# Fitting a minibinder around a tyrosine on TetR

A tyrosine on a helix of the regulatory protein TetR from Gordonia bronchialis lay at the center of this site, with a leucine, a proline and a second tyrosine nearby. A 91-residue minibinder met this patch with its third and fourth helices.

Target sequence: MAGPVSAHWRQTVPTPMSQILAAARDAFHDYGFHGTATRDIAARAGVSLPTLYYHHENKQGLLVAVLDVGMSSVLAQVRAAIASADSRTEQLSRAIEAVVLHRTIDHRLASVDGELRYLDTDNPQRQQYVAKRTEMEDLISDILRRGIDSGEFTMRAATDADVREMMRYLFGACRAVTDWYRPTGPRSADEIAAGYAAMSLRAVGATAAPRPTTPTPQQRS

Starting binder: SIREEVEEVFERASKIDNLDEELKELFSKLKEAFEKYFESGDDDNSDEKEEILGIMNEIFEKLADLLDENEDSEIFKLLKALAKLYQRIAA

Predicted structure:
């Protein structure tokens, strides 16, 4: 059963989350992990400290929960973007747009990923986050490899390491968007996403232009 | 039972080496407040509950700050036990 062809994977609003997690996200965005006190998260959320500790972990656990929401959301959007596409060129273009839309529309959530460094490397929840990030990286690397094999991408890749380097180059550029993006800036999130997708296709030597996507707002209330 | 949950709280508190004197005094006051609560044969124990919850809020603030500065699993376990007990008393 085929549903309507639409760009459901295109993020248009910040990812929903509980009142407590939203307060944690905002506090971590505004003050960083070490600059945030747990009582400030409770106050921002309008709940008491007993209520917060009854339902949630400590400050590290709140950071992990916020990070997991962000990574799960962008991974799901990247998967949907890829599933909507017929060619490796369209898969890459739409995947990059999904990542950039996450880093712009949801910039407060996306910016928290830098706080990952404050979790111990043997923390199981940190390991789960890293596993999801690796899954997304593998999706992009697979697109690159298949596009090279089919001749859709003319980039040189003698080894799997060359493919991983290109993948990391592309994600590095996308990740940095939260360092400079402002909602009041001269370019919309859609314009930035399209530009980054176009630059990504040039970097891999794509031989065909992707079919433009229509943003989902005209199809959603 | 509430008695068992109170015992767990004080047992966990006794295992924490870095409680300052102010926190130790608050736990002493909490113990006294619970003794009054358990000694009450009165169905109306709202004054005792209010005192207990007030002391617990002070403890929460101090322990949460301590945990934010020094990740300690025993402090976290104590906070969880206190939160559970708080919900029981506030109900």
């Amino acid at each position: 059963m085929a549903g309507p062809v639409s760009a459901h994977w295109r993020q248009t609003v910040p990812t929903p989350m509980s009142q407590i997690l939203a307060a944690a996200r905002d506090a971590f965005h505004d003050y960083g992990f070490h600059g945030t006190a747990t009582r400030d998260i409770a106050a921002r959320a309008g709940v008491s400290l007993p209520t917060l500790y009854y339902h949630h972990e400590n400050k590290q656990g709140l950071l992990v929960a916020v990070l997991d929401v962000g990574m799960s959301s962008v991974l799901a959007q990247v998967r949907a973007a890829i599933a909507s596409a017929d060619s490796r060129t369209e898969q890459l273009s739409r995947a990059i747009e999904a990542v950039v839309l996450h880093r712009t529309i949801d910039h407060r959530l996306a910016s928290v990923d830098g706080e990952l460094r404050y979790l111990d490397t043997d923390n199981p929840q940190r390991q789960q986050y890293v596993a999801k990030r690796t899954e997304m990286e593998d999706l992009i690397s697979d697109i690159l490899r298949r596009g090279i094999d089919s001749g859709e991408f003319t980039m040189r890749a003698a080894t799997d390491a060359d493919v991983r380097e290109m993948m990391r180059y592309l994600f590095g550029a996308c990740r940095a968007v939260t360092d400079w993006y402002r909602p009041t800036g001269p370019r919309s999130a859609d314009e930035i996403a399209a530009g980054y997708a176009a630059m990504s296709l040039r970097a891999v030597g794509a031989t065909a232009a992707p079919r433009p996507t229509t943003p989902t707002p005209q199809q959603r209330s | 039972s509430i008695r068992e949950e109170v015992e767990e709280v004080f047992e966990r508190a006794s295992k924490i080496d870095n409680l300052d004197e102010e926190l130790k005094e608050l736990f002493s006051k909490l113990k006294e407040a619970f003794e009054k609560y358990f000694e009450s044969g009165d169905d109306d124990n709202s004054d005792e509950k209010e005192e207990i919850l007030g002391i617990m809020n002070e403890i929460f603030e101090k322990l949460a700050d301590l945990l934010d500065e020094n990740e300690d699993s025993e402090i976290f376990k104590l906070l969880k036990a206190l939160a559970k007990l708080y919900q029981r008393i506030a109900a």

All structures and binding effects here were computed, and would need experiments to confirm them. Every mutation was made in the binder, and each step was compared with the parent sequence, the best design up to that point.

## Step 1

Phe76→Tyr/Tyr86→Gly changed helix 4, where Phe76 had rested against target Tyr53, Glu57 and Asn58, and Tyr86 against target Pro50. When the pair was modeled, the complex was greatly destabilized. No reliable binding arrangement emerged; glycine may have cost both packing and helix stability.

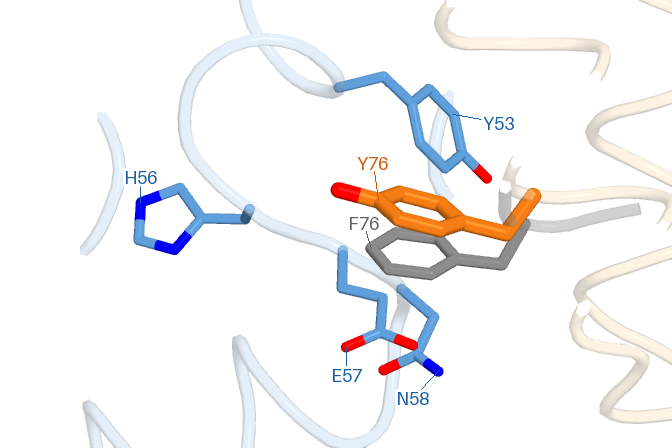
Phe76→Tyr, with the old side chain gray, the new one orange, and target Tyr53, His56, Glu57 and Asn58 blue. These views use one predicted model apiece and draw its polar contacts as dashes; only those that persist from model to model count as bonds in the text.

## Step 2

Before Met56→Ile/Gln87→Met, Met56 in helix 3 had no lasting target contact, while Gln87 in helix 4 touched target Tyr54. The mutations improved predicted binding and were carried forward. Ile56 reached target Pro50, and Met87 covered target Thr51 and Tyr54. Broader nonpolar contact probably helped, though neither mutation was tested alone.

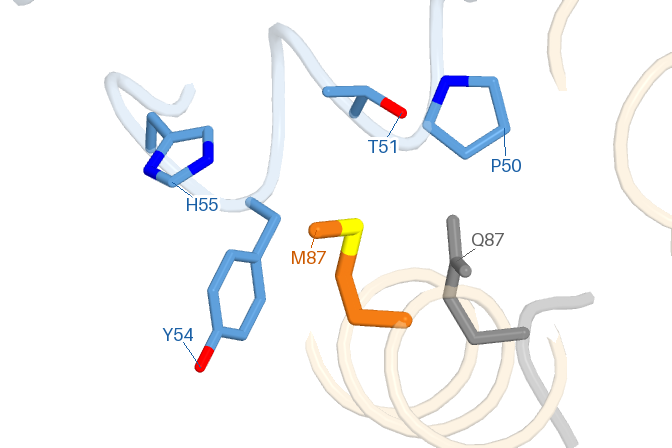
Gln87→Met beside target Pro50, Thr51, Tyr54 and His55.

## Step 3

Glu61→Ala/Lys84→Arg replaced a helix 3 glutamate lying against target Leu49 and a helix 4 lysine grazing target Tyr54. My read of the prediction was a large loss in affinity. Arg84 settled against target Tyr54, but Ala61 made no stable contact and binder Leu67 lost its backbone hydrogen bond to target Thr38. Helix 3 may have been loosened.

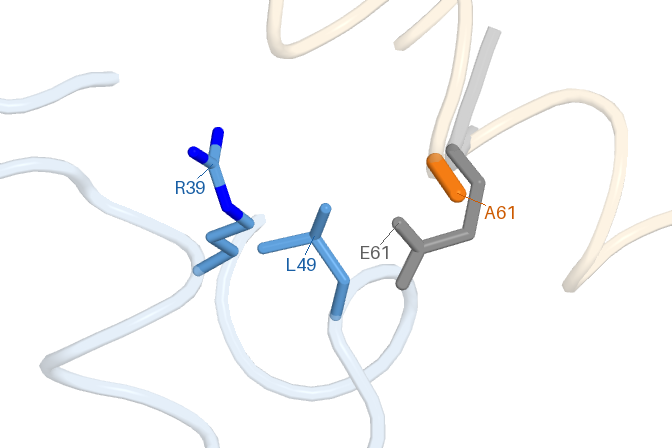
Glu61→Ala near target Arg39 and Leu49.

## Step 4

Phe60→Leu/Ala64→Asp/Lys84→Arg removed a helix 3 ring spanning target Leu49, Pro50 and Tyr53. Ala64 had only brushed target Arg39 and Leu49, and Lys84 target Tyr54. The computed binding call was a loss. Leu60 kept only target Pro50, although Asp64 hydrogen-bonded to target Thr38 and Tyr53 and formed a salt bridge with Arg39. Stripping water from the carboxylate may have cost more than those bonds returned.

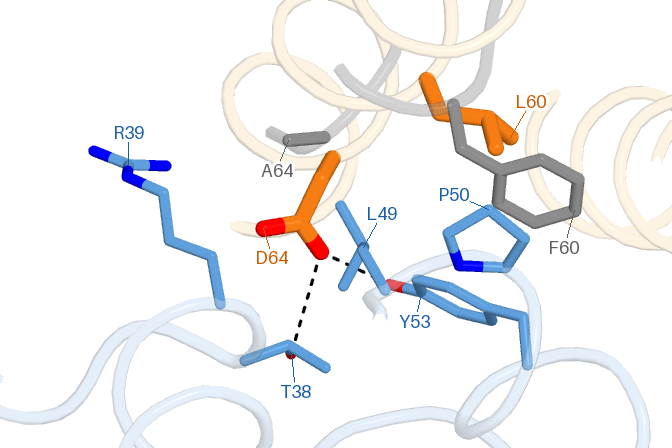
Phe60→Leu/Ala64→Asp among target Thr38, Arg39, Leu49, Pro50 and Tyr53.

## Step 5

Asp68→Glu/Glu69→Asp exchanged neighboring acids in helix 3. Asp68 had hydrogen-bonded to the backbone and side chain of target Thr38, while Glu69 skimmed target Asn58. Predicted affinity worsened. Neither new residue held a contact. Since charge was conserved, aspartate's shorter reach probably mattered at position 68.

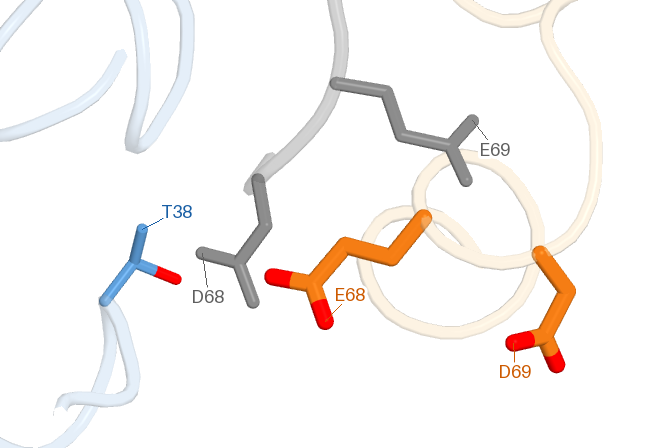
Asp68→Glu/Glu69→Asp near target Thr38, with the old binder superimposed on the new pose.

## Step 6

Ile56→Thr/Asp65→Asn/Leu79→Lys altered residues that had, respectively, touched target Pro50, grazed Arg39 and leaned on Tyr53. Bearing these mutations, the binder was predicted to bind far less strongly. Asn65 hydrogen-bonded to target Arg39, but Thr56 lost its contact. Lys79 stayed against target Tyr53, where partly burying a charge was plausibly costly.

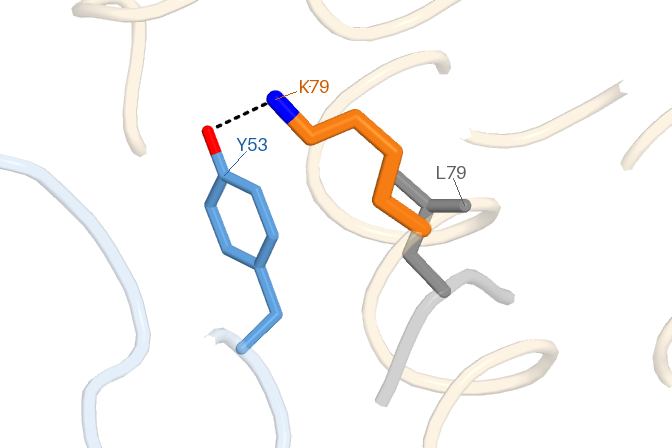
Leu79→Lys beside target Tyr53.

## Step 7

Asn57→Leu/Leu67→His/Ala83→Gly involved both interface helices. Binder Asn57 had touched target Pro50, Ala83 target Tyr54, and Leu67 target Thr38, Leu49, Tyr53 and Lys59. When this combination was modeled, the complex was strongly destabilized. The binder could not be placed reliably, so lost nonpolar packing and a floppier helix 4 were only possible explanations.

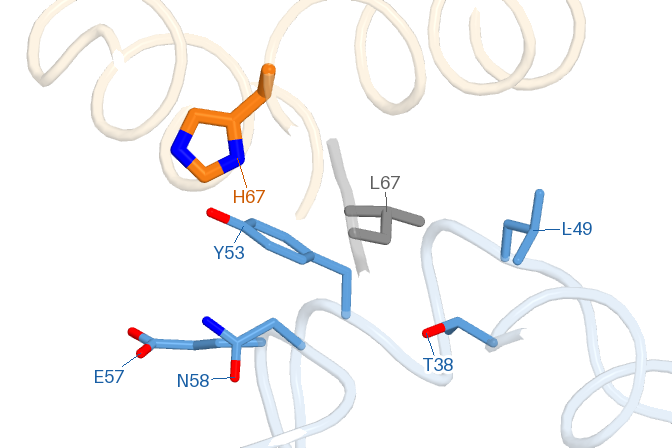
Leu67→His overlaid on the parent pose, near target Thr38, Leu49 and Tyr53.

## Step 8

In Glu39→Ala/Phe60→Ser/Ala64→Ser, the helix 2 glutamate had no regular target partner. Phe60 had covered target Leu49, Pro50 and Tyr53, and Ala64 had grazed target Arg39 and Leu49. The mutations improved predicted binding, giving a new parent sequence. Ser60 touched only target Pro50, while Ser64 nestled against target Leu49 and hydrogen-bonded to Tyr53. Binder Lys80 also bonded to that tyrosine's backbone. Removing the ring may have let the helices seat better, with serine supplying a bond without a buried charge.

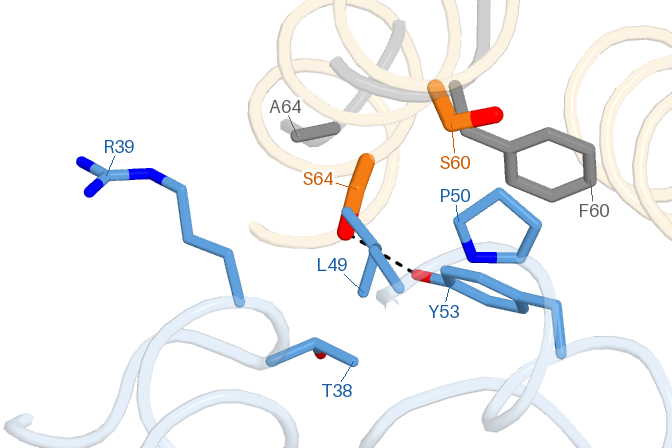
Phe60→Ser/Ala64→Ser facing target Leu49, Pro50 and Tyr53.

## Step 9

Ser60→His/Glu61→Leu/Leu79→Phe replaced side chains resting on target Pro50, Leu49 and Tyr53, respectively. I read the prediction as a large loss in affinity. There was no dependable arrangement to inspect, but the added rings may have crowded the interface.

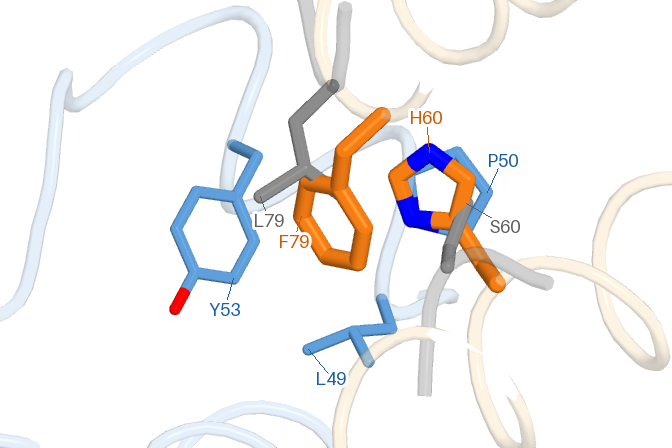
Ser60→His/Leu79→Phe around target Leu49, Pro50 and Tyr53.

## Step 10

Before Ser60→Ala/Glu71→Asn/Phe76→Leu, Ser60 touched target Pro50 and Phe76 target Glu57. Glu71, in the loop between the interface helices, hydrogen-bonded to target Gln60 but sat near target Asp120. The computed call was a gain, and this variant became the parent sequence. Ala60 met target Leu49 and Pro50, Asn71 hydrogen-bonded to target Asn58, and Leu76 retained target Glu57. Relieved charge repulsion and compact nonpolar packing may both have contributed.

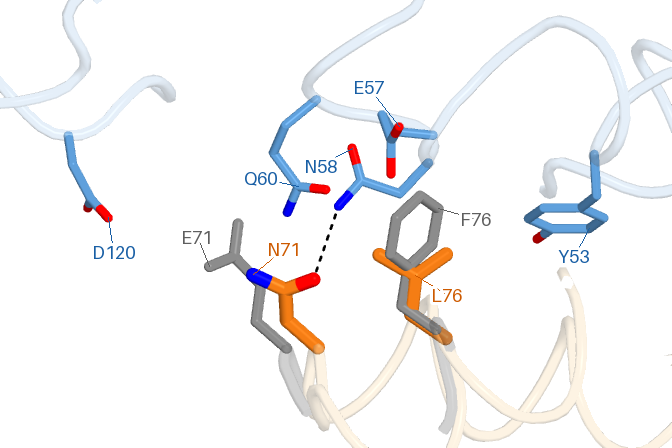
Glu71→Asn/Phe76→Leu near target Glu57, Asn58, Gln60 and Asp120.

## Step 11

Asp65→Gln/Asn71→Glu/Lys84→Phe changed residues that had, in turn, formed a salt bridge with target Arg39, hydrogen-bonded to Asn58 and brushed Tyr54. Expected affinity fell. Phe84 lay against target Tyr54, but Gln65 disengaged and Glu71 scarcely reached target Gln60. The aromatic contact apparently did not repay the lost polar bonds.

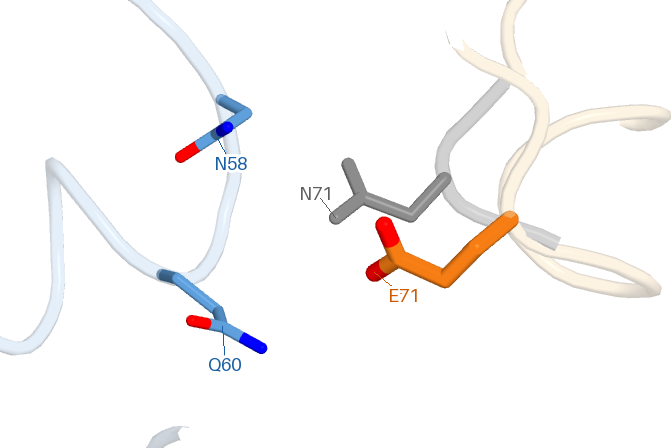
Asn71→Glu beside target Asn58 and Gln60.

## Step 12

Ala83→Gln/Lys84→Phe/Tyr86→His reworked helix 4. Ala83 had fitted against target Pro50, Tyr53 and Tyr54, Lys84 had grazed target Tyr54, and Tyr86 had covered target Ser48 and Pro50. With these mutations, the binder was expected to bind much less strongly. Gln83 kept only target Pro50, and the other two made no lasting contact. Glutamine was possibly too large for alanine's niche.

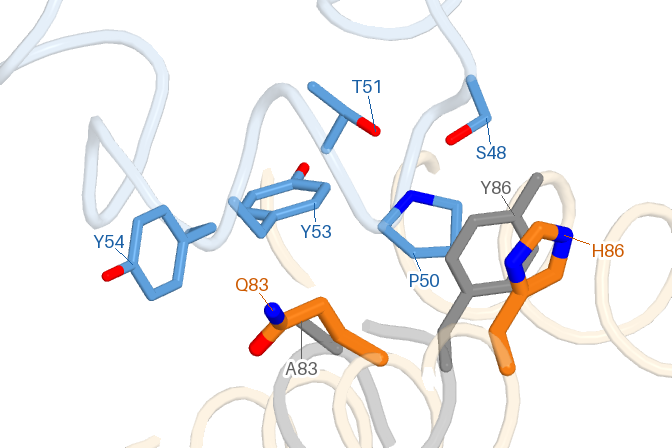
Ala83→Gln/Tyr86→His near target Ser48, Pro50, Tyr53 and Tyr54.

## Step 13

Leu76→Arg/Leu79→Tyr replaced the helix 4 leucines touching target Glu57 and Tyr53, respectively. In modeling, the complex was severely destabilized. Arg76 made only glancing contact. Tyr79 still met target Tyr53, but binder Ser64 lost its hold on that residue, suggesting that the larger side chains disturbed the central fit.

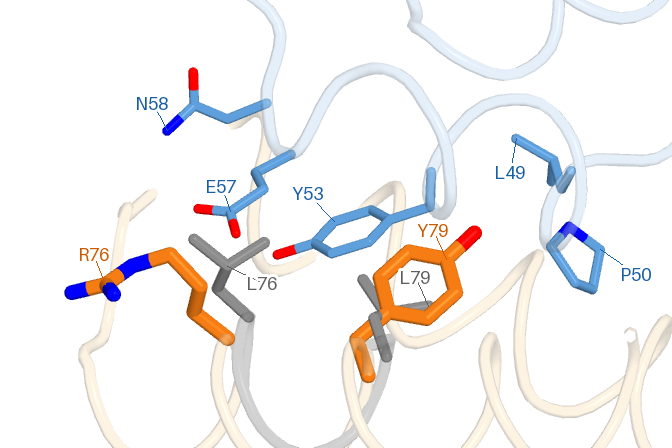
Leu76→Arg/Leu79→Tyr beside target Tyr53, Glu57 and Asn58.

## Step 14

Before Ala60→Phe/Asn71→Glu/Lys80→Arg, Ala60 touched target Leu49 and Pro50, Asn71 bonded to target Asn58, and Lys80 bonded to the backbone of target Tyr53. The mutations greatly weakened predicted binding. Phe60 reached target Tyr53 and Arg80 shifted to target Glu57, but the hydrogen bonds from binder positions 64, 71 and 80 disappeared. The restored ring may have obstructed nearby Ser64.

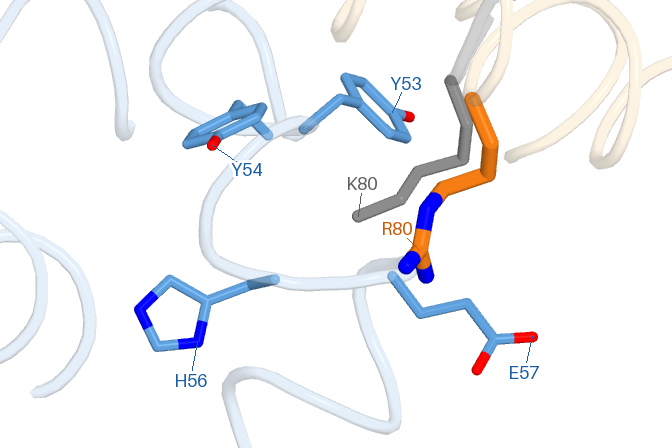
Lys80→Arg near target Tyr53, Tyr54, His56 and Glu57.

## Step 15

Glu61→Lys/Leu67→Arg/Ala83→Met altered the core of the interface, where Glu61 had touched target Leu49, Leu67 target Tyr53, and Ala83 target Pro50, Tyr53 and Tyr54. My read of the model was a steep drop in affinity. No trustworthy placement emerged. Crowding and added positive charge near target Arg39 were plausible causes.

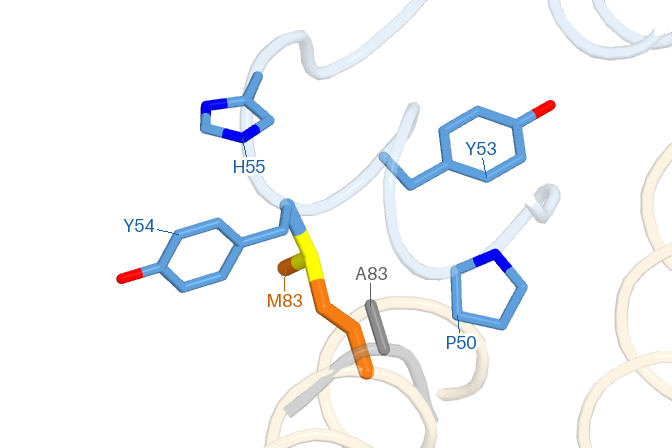
Ala83→Met facing target Pro50, Tyr53, Tyr54 and His55.

## Step 16

Ala60→Glu/Leu67→Phe/Lys84→Leu replaced an alanine against target Leu49 and Pro50, a leucine against target Tyr53 and a lysine just reaching target Tyr54. The computed call was a large loss. The binder's position was uncertain, though a carboxylate beside nonpolar residues and a bulkier ring could each have interfered.

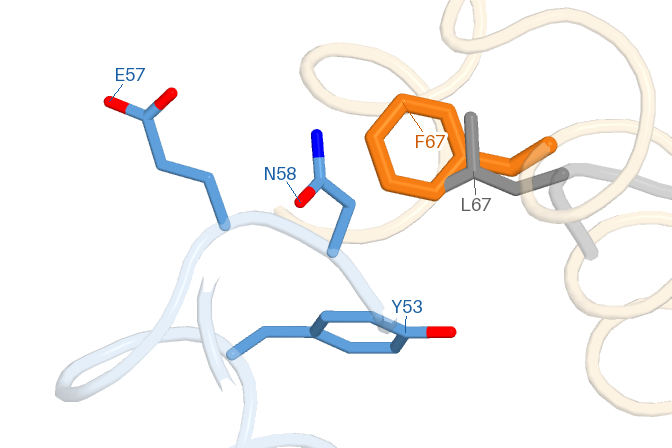
Leu67→Phe near target Tyr53, Glu57 and Asn58.

## Step 17

Lys80→Asp/Met87→Lys changed the residues that had bonded to the backbone of target Tyr53 and rested on target Tyr54, respectively. Predicted affinity declined. Lys87 kept that packing and added a hydrogen bond, but Asp80 lost contact. Aspartate cannot donate a hydrogen bond to a backbone carbonyl as lysine can, which probably contributed.

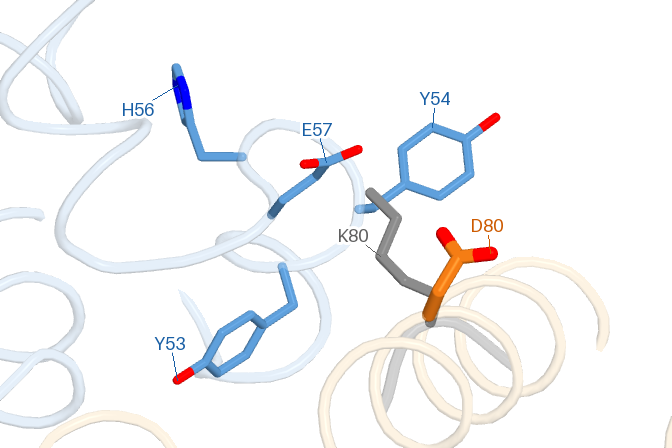
Lys80→Asp beside target Tyr53, Tyr54, His56 and Glu57.

## What the target wanted

The best design came from step 10, incorporated steps 2 and 8, and was predicted to bind far better than the start, with a confidently modeled interface. Its net mutations were Glu39→Ala/Met56→Ile/Phe60→Ala/Ala64→Ser/Glu71→Asn/Phe76→Leu/Gln87→Met.

Final binder: SIREEVEEVFERASKIDNLDEELKELFSKLKEAFEKYFASGDDDNSDEKEEILGIINEIAEKLSDLLDENNDSEILKLLKALAKLYMRIAA

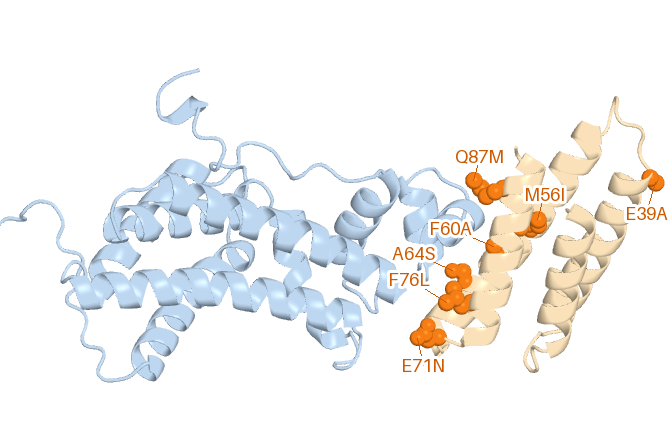
The final complex, with the target pale blue, the binder pale orange, and side chains that differ from the start as orange spheres.

The predictions favored compact side chains around target Tyr53: leucines at binder positions 67 and 79, alanine at 83 and a small, neutral hydrogen-bonding serine at 64. Binder Ala60, Glu61 and Tyr86 covered the target's Leu49 and Pro50 patch, while nonpolar Met87 suited target Tyr54.

Around that core, they favored polar groups of matching reach and charge: binder Asp68 for target Thr38, Asp65 for target Arg39, neutral Asn71 for target Asn58, and Lys80 for the backbone of target Tyr53.

They disfavored combinations that added bulk at binder positions 60, 67, 79 or 83, put charge into the core, introduced glycine into helix 4 or returned an acid to position 71. Because mutations always came in groups, each single-position preference remained an inference.